# A nanobody on the helical face of a PepSY domain

The surface this nanobody covers is a helix and its neighboring loops on a PepSY domain-containing protein from Thalassospira. It mixes nonpolar side chains with lysines, glutamates and accessible backbone.

Target sequence: MLKILAAVVALSTYGFLPTLASAEEVSCNAPKDQWQKPEALQTMLEAKGWKVKRIKTEDGCYEVYALDDKGERVETFFDPASLEAVNKKDGD

Starting nanobody, 118 residues: EVQLVESGGGLVQPGGSLRLSCAASDYTLSKYLMGWYRQAPGKGREFVAAINNKGKAAYADSVKGRFTISRDNSKNTVYLQMNSLRAEDTAVYYCAAQSRSSIRWDYWGQGTQVTVSS

Backbone model:
């Protein structure tokens, strides 16, 4: 249904502007009025067997520190409105 | 491969109820975290509810107490019972599935429109 993906841009081929300076980081930009509370994210992750240690906000995303369902430490970023995982990486 | 087909959307008055269904083609739906998302015009996709293979559910704050997600693994179907509907619940509702080894929603339905007129 998301036909908006048709505007795909290989913007990253260059800088289709988000215009302002070269913002290379993967970040979240959901409007604050659409944010879910962090408790919803925690409950969703616990439903998949994670043990959530901490959720903090970073660069417009929720950053989660947890143990996954195999007991391994994970640090993962989530969009605060959709609660979908996003990649946030420094250094390529 | 999982194919998801939503149904049950429609037009309803404020305060009314609808029940959405999401039928899956994969006989092993019981392996997946299942979820409902919605997207209203001019807004990004928004989490509504999720339910794991043991029936533990999570809800967006905006729908707690009004919506109930459930699953019937014998029918490979997930439901969203929506009560006390409000104009702000108007959106296209999508079913989604996430395998346990994934952190992303791997499969999505085509969506069903829910319109609450007020």
């Amino acid at each position: 249904m998301l036909k908006i993906l048709a505007a795909v841009v290989a913007l990253s081929t260059y800088g289709f502007l988000p215009t302002l300076a070269s913002a290379e980081e993967v970040s979240c930009n959901a409007p604050k009025d659409q944010w879910q509370k962090p408790e919803a994210l925690q409950t969703m992750l616990e439903a998949k067997g994670w043990k959530v240690k901490r959720i903090k906000t970073e660069d417009g995303c929720y950053e989660v520190y947890a143990l996954d369902d195999k007991g391994e430490r994970v640090e993962t970023f989530f969009d605060p409105a959709s609660l979908e995982a996003v990649n946030k990486k420094d250094g390529d | 491969e999982v194919q998801l087909v939503e149904s049950g959307g429609g037009l309803v008055q404020p305060g009314g109820s609808l029940r959405l269904s999401c039928a899956a083609s994969d006989y092993t739906l019981s392996k997946y975290l299942m979820g409902w998302y919605r997207q209203a015009p001019g807004k990004g996709r928004e989490f509504v509810a999720a339910i794991n293979n043991k029936g533990k559910a999570a809800y967006a704050d905006s729908v707690k107490g009004r919506f109930t997600i459930s699953r019937d693994n014998s029918k490979n179907t997930v439901y969203l019972q929506m009560n006390s509907l409000r104009a702000e619940d108007t959106a296209v509702y999508y079913c989604a599935a996430q395998s346990r080894s994934s952190i992303r929603w791997d499969y999505w339905g085509q969506g069903t429109q829910v319109t609450v007129s007020s």

Numbering is sequential along each chain and follows no antibody scheme. In the binder's framework, Phe47 lies against target Gln36, Met44, Ser82 and Leu83, while Arg45 and Asp61 form salt bridges with target Glu84 and Lys37, respectively. The CDRs meet target Ala47, Lys48, Trp50 and Ala85.

All structures and outcomes here come from computation, with nothing measured at the bench. Each design modifies the template, meaning the best sequence so far.

## 1. Q98D and S102Y

With Q98D and S102Y in CDR3, predicted binding is weaker. Gln98 lies along target Lys48 and hydrogen-bonds to it, whereas the shorter aspartate offers only a salt bridge. Tyr102 reaches target Trp50 but gives up the serine's backbone hydrogen bond to Lys48. The new contacts apparently do not repay those losses.

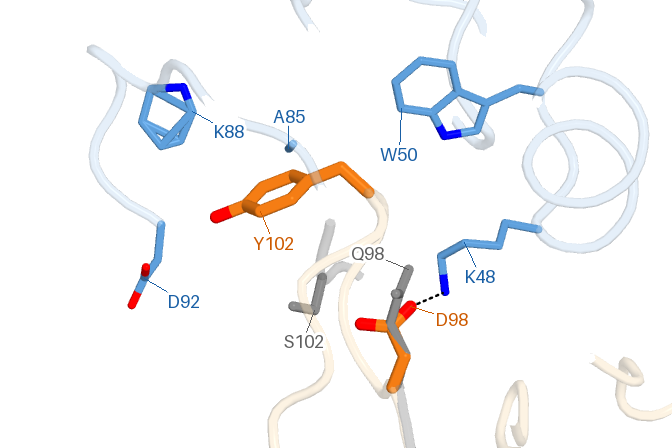
Q98D and S102Y near target Lys48 and Trp50, with the old binder overlaid on the new pose; old side chains are gray, new ones orange and target residues blue. Here and below, any dashes link polar atoms that lie close in one sampled model; the description keeps to bonds found in a majority of the models.

## 2. N52K and I103R

Together, N52K in CDR2 and I103R in CDR3 are predicted to be strongly deleterious. In the template, Asn52 hydrogen-bonds to the backbone of target Ala47, and Ile103 rests against target Trp50 and Ala85. The variant cannot be placed reliably, so it is only an inference that these sites reject long cationic side chains.

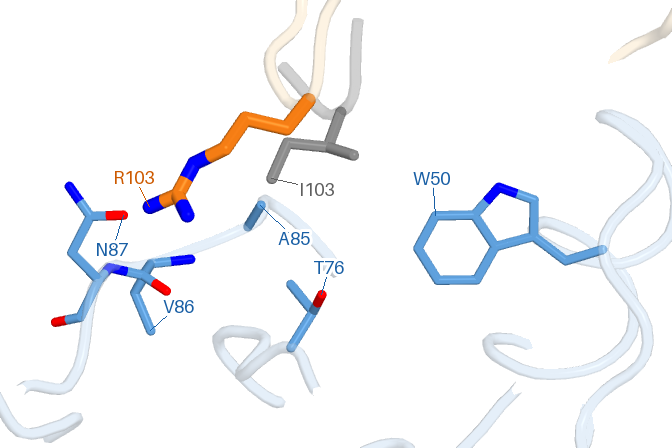
I103R, with the variant overlaid on the template's pose, near target Trp50, Thr76 and Ala85.

## 3. Y59I and R100K

The pair Y59I and R100K is predicted to be neutral, so the template stays. Either residue at CDR2 position 59 only grazes target Ala40. In CDR3, Arg100 brushes target Lys48 and Asp69, and its replacement gains a backbone hydrogen bond to Lys48 without evident benefit.

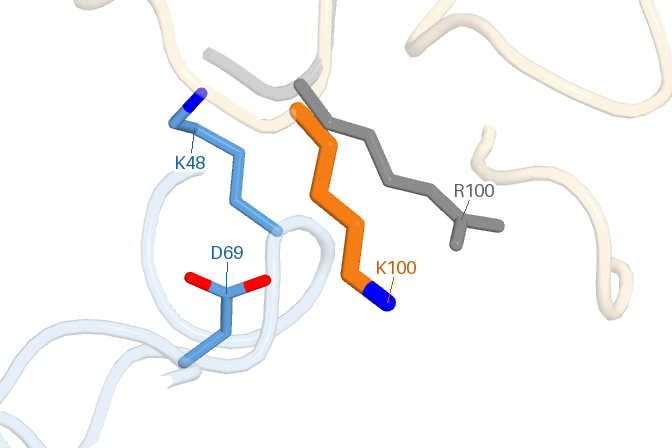
R100K beside target Lys48 and Asp69.

## 4. N52W and R104L

Combining N52W with R104L is inferior by the score. Trp52 keeps the bond to target Ala47 and spreads onto Lys48, while binder Gln98 loses its packing there. In CDR3, Leu104 drops the arginine's faint contacts with target Ala85, Val86 and Asn87. Packing grows elsewhere on the helix, so the contacts leave the loss poorly explained.

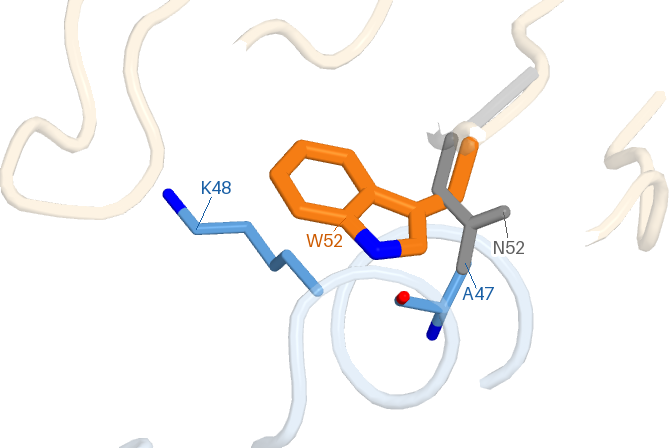
N52W beside target Ala47 and Lys48.

## 5. R100F

R100F makes predicted binding stronger and enters the template. Where arginine hardly engaged the target, Phe100 lies against target Lys48 and bonds to it through the binder's backbone. Lysine made that bond too in design 3, so the likely advantage is a ring against the aliphatic stem of Lys48, perhaps helped by removing a nearby positive charge.

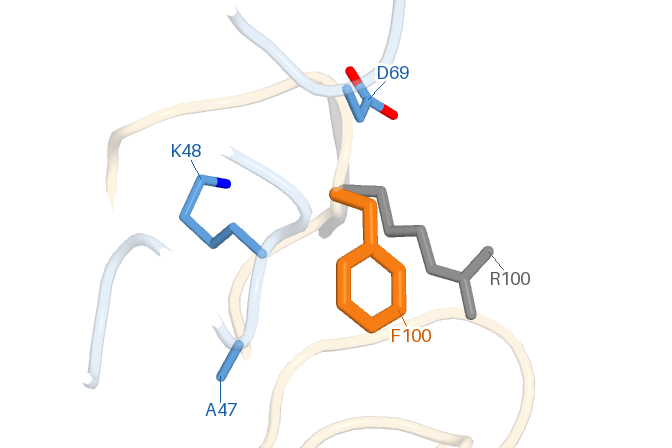
R100F with target Ala47, Lys48 and Asp69.

## 6. L33E

The CDR1 change L33E is predicted to be severely deleterious. Leu33 covers target Ala47 and Lys48, and with glutamate there is no trustworthy model of the complex. Although the lysine might seem to invite an acid, burying a carboxylate here probably costs too much.

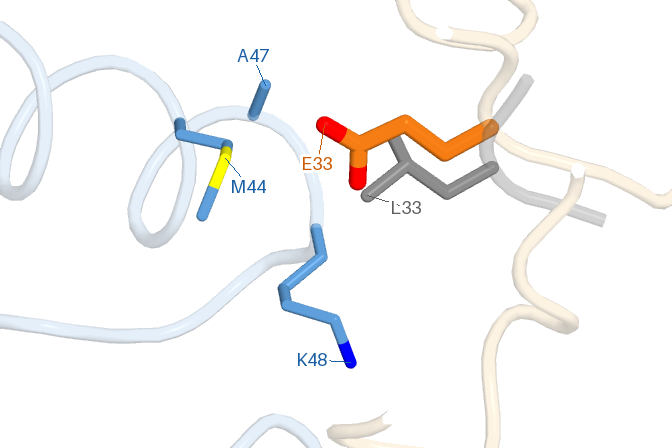
L33E near target Met44, Ala47 and Lys48.

## 7. K56R

Predicted binding is essentially unchanged by K56R in CDR2, which is not kept. Lys56 leans on target Glu46 and Ala47. Arginine forms a salt bridge with Glu46 but leaves Ala47, apparently an even trade.

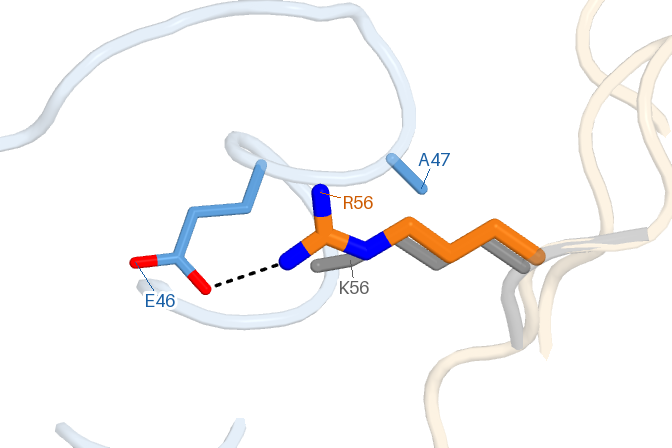
K56R beside target Glu46 and Ala47.

## 8. L33I and Y59N

L33I with Y59N is far inferior by the score. Ile33 keeps target Lys48 but loses Ala47, while Asn59 still skims target Ala40 and loses a slight touch on Thr43. Since position 59 is peripheral, the likelier cause is the fit of a β-branched residue at 33, though the pair does not isolate it.

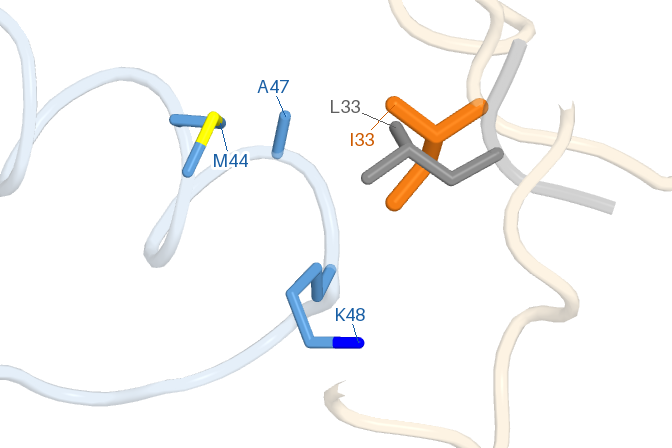
L33I with target Met44, Ala47 and Lys48.

## 9. S99W and I103F

Predicted binding is much weaker after the CDR3 changes S99W and I103F. Position 99 remains marginal to target Lys48. Phe103 retains target Trp50 and Ala85 and adds Val74, and other contacts appear elsewhere. These gains do not explain the result, although two larger rings might strain the loop.

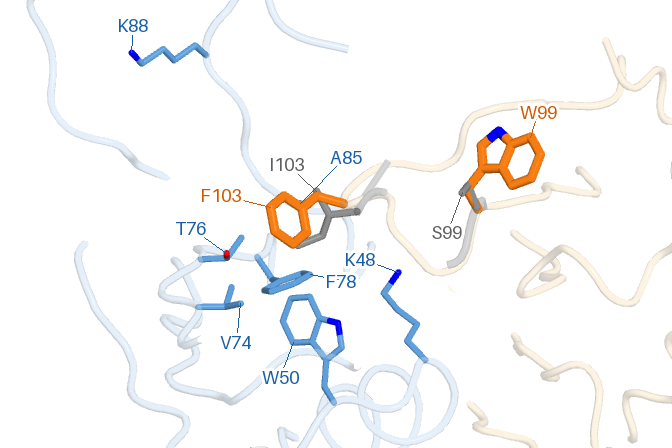
S99W and I103F near target Lys48, Trp50, Val74 and Ala85.

## 10. S102M and I103Q

S102M plus I103Q is predicted to be deleterious. Met102 preserves the backbone bond to target Lys48, but binder Phe100 loses its own. Gln103 touches target Trp50 and Thr76 and replaces packing against Ala85 with a bond between backbones. A polar amide may be a poor substitute for isoleucine on this patch.

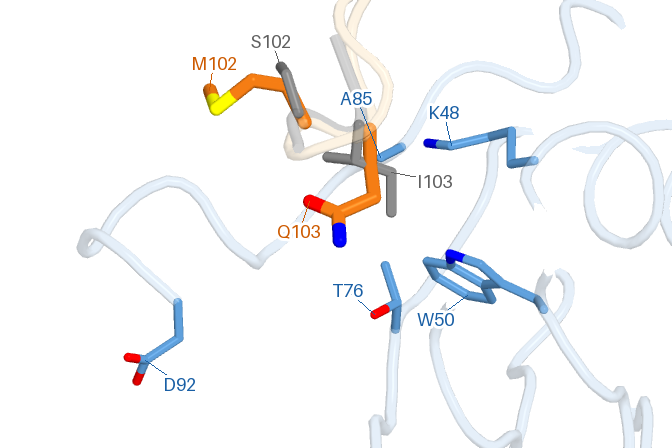
S102M and I103Q near target Lys48, Trp50, Thr76 and Ala85, with the old binder overlaid on the new pose.

## 11. K56R and R104S

By the score, K56R with R104S is level with the template, which stands. Arg56 again trades target Ala47 for a salt bridge with Glu46. Ser104 loses the bridge that Arg104 makes to target Asp92 in this template, suggesting that this ion pair is worth little.

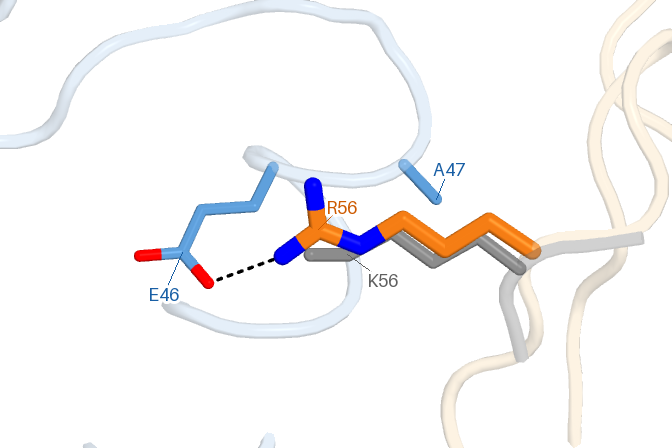
K56R with target Glu46 and Ala47.

## 12. Y59L

On its own, Y59L is predicted to be neutral and is not carried forward. Tyrosine skims target Ala40 and Thr43, and leucine only Ala40, as suits a position at the rim.

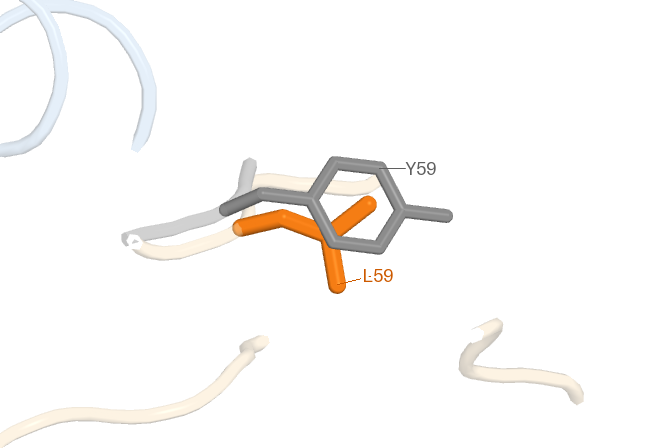
Y59L, with no target residue close enough to draw.

## 13. L33W and N52M

With L33W and N52M, predicted binding is far weaker. Trp33 keeps target Ala47 and Lys48 and adds Met44. Met52 also meets Met44, abandoning the hydrogen bond to Ala47. Binder Phe100 and Ala58 lose their packing on target Lys48 and Thr43, respectively, so the added bulk may unseat the nanobody.

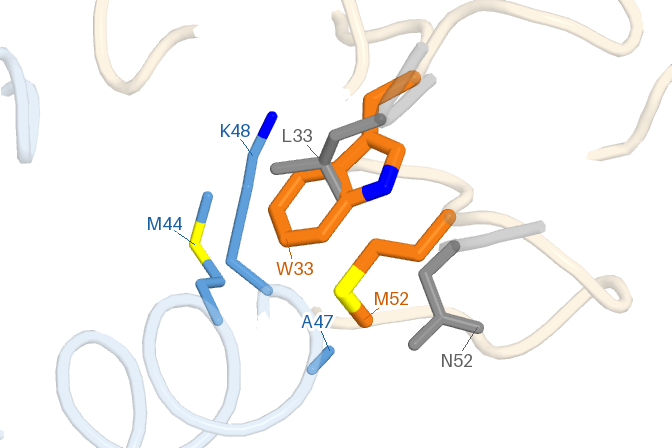
L33W and N52M near target Met44, Ala47 and Lys48.

## 14. A58S and F100S

The design carrying A58S and F100S is markedly inferior by the score. In CDR2, Ser58 stays against target Thr43 and Met44 and adds a hydrogen bond to the Ala40 backbone. Ser100 keeps the backbone bond to target Lys48 but loses the packing. That fits a role for the ring, though a hydroxyl at 58 could carry its own cost.

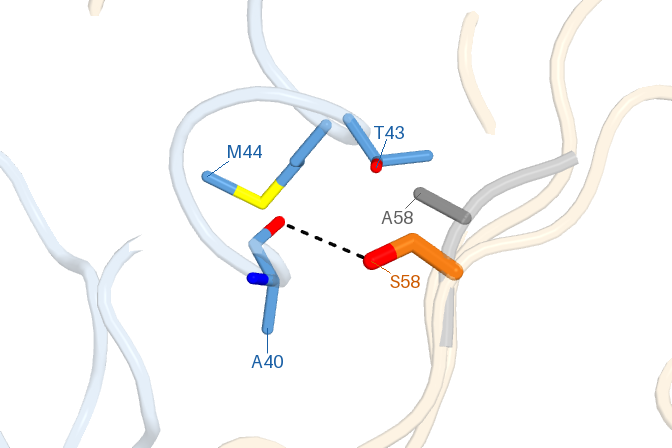
A58S beside target Ala40, Thr43 and Met44.

## 15. S99L and R104Y

S99L and R104Y are predicted to be beneficial together, and both join the template. Leu99, like serine, only brushes target Lys48. Tyr104 exchanges the salt bridge with target Asp92 for packing against Ala85 and Asn87 and a hydrogen bond to Asn87. The contacts point to the tyrosine, but neither change is tested alone.

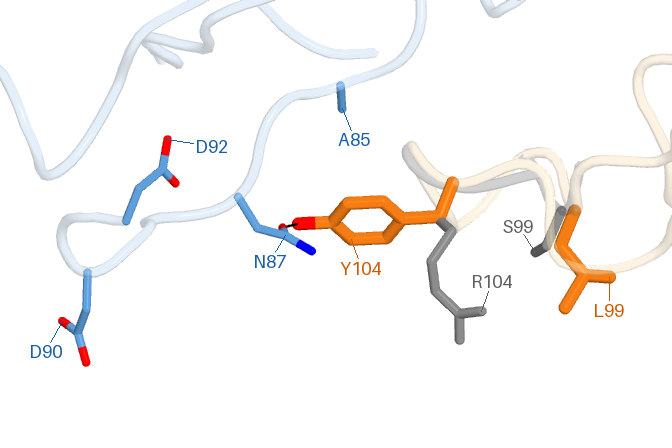
S99L and R104Y with target Ala85, Asn87 and Asp92.

## 16. I103G and Y104R

I103G with the reversion Y104R leaves predicted binding much weaker. Glycine makes a backbone bond with target Ala85 but has no side chain to cover Trp50, and Arg104 finds no stable partner. Binder Phe47 and Phe100 also lose backbone bonds, suggesting that the disturbance spreads across the interface.

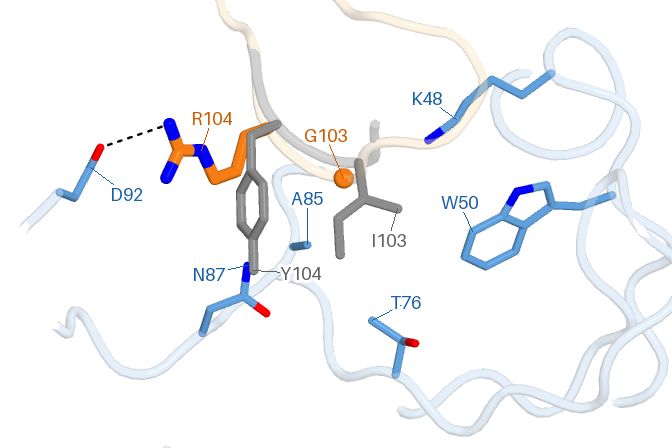
I103G and Y104R near target Trp50, Ala85 and Asn87.

## 17. L99Y and W105D

The CDR3 pair L99Y and W105D is superior by the score and is kept. Tyr99 turns a glancing contact with target Lys48 into a backbone hydrogen bond. Trp105 only grazed target Met44 and Glu84, and Asp105 has no lasting contact. Binder Leu33 gains target Met44 and Ala47, and the Phe100 backbone bonds to target Trp50, while binder Tyr37 releases target Ser82 and Glu84. The benefit may therefore come from a shift in seating.

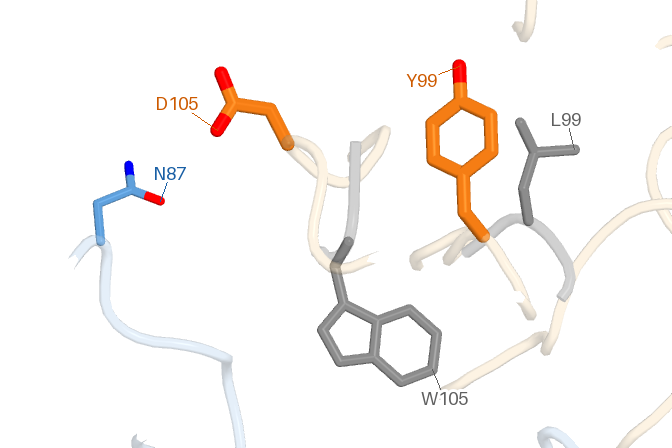
L99Y and W105D with target Asn87, the old binder overlaid on the new pose.

## The resulting design and what the target wants

Design 17 is the best overall. It carries S99Y, R100F, R104Y and W105D relative to the start, with a confidently modelled interface and far stronger predicted binding.

Final sequence: EVQLVESGGGLVQPGGSLRLSCAASDYTLSKYLMGWYRQAPGKGREFVAAINNKGKAAYADSVKGRFTISRDNSKNTVYLQMNSLRAEDTAVYYCAAQYFSSIYDDYWGQGTQVTVSS

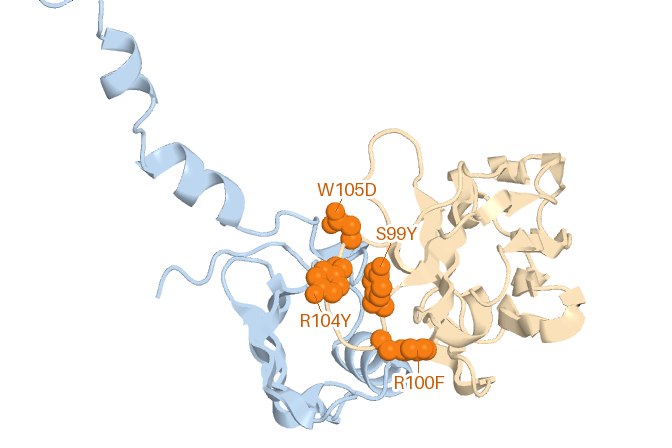
The final complex, with the target pale blue, the binder pale orange and side chains that differ from the start as orange spheres.

The predictions favor a close fit around target Met44, Ala47 and Lys48: leucine at binder position 33, a compact hydrogen-bonding asparagine at 52, and an aromatic ring at 100. Farther along CDR3, they favor aliphatic Ile103 against target Trp50 and Ala85, and Tyr104 reaching target Asn87. Tyr99 and Asp105 are supported only as a pair. Binder Phe47, Arg45 and Asp61 supply the framework's packing and salt bridges, though none is varied, while positions 56 and 59 tolerate some substitution.

The predictions argue against an acid at 33 and, less directly because the changes come in pairs, against reshaping 33, enlarging 52, shrinking 100 to serine or replacing Ile103. An extra salt bridge or a larger side chain is no assurance of stronger predicted binding, particularly when it disturbs the existing fit on the helix.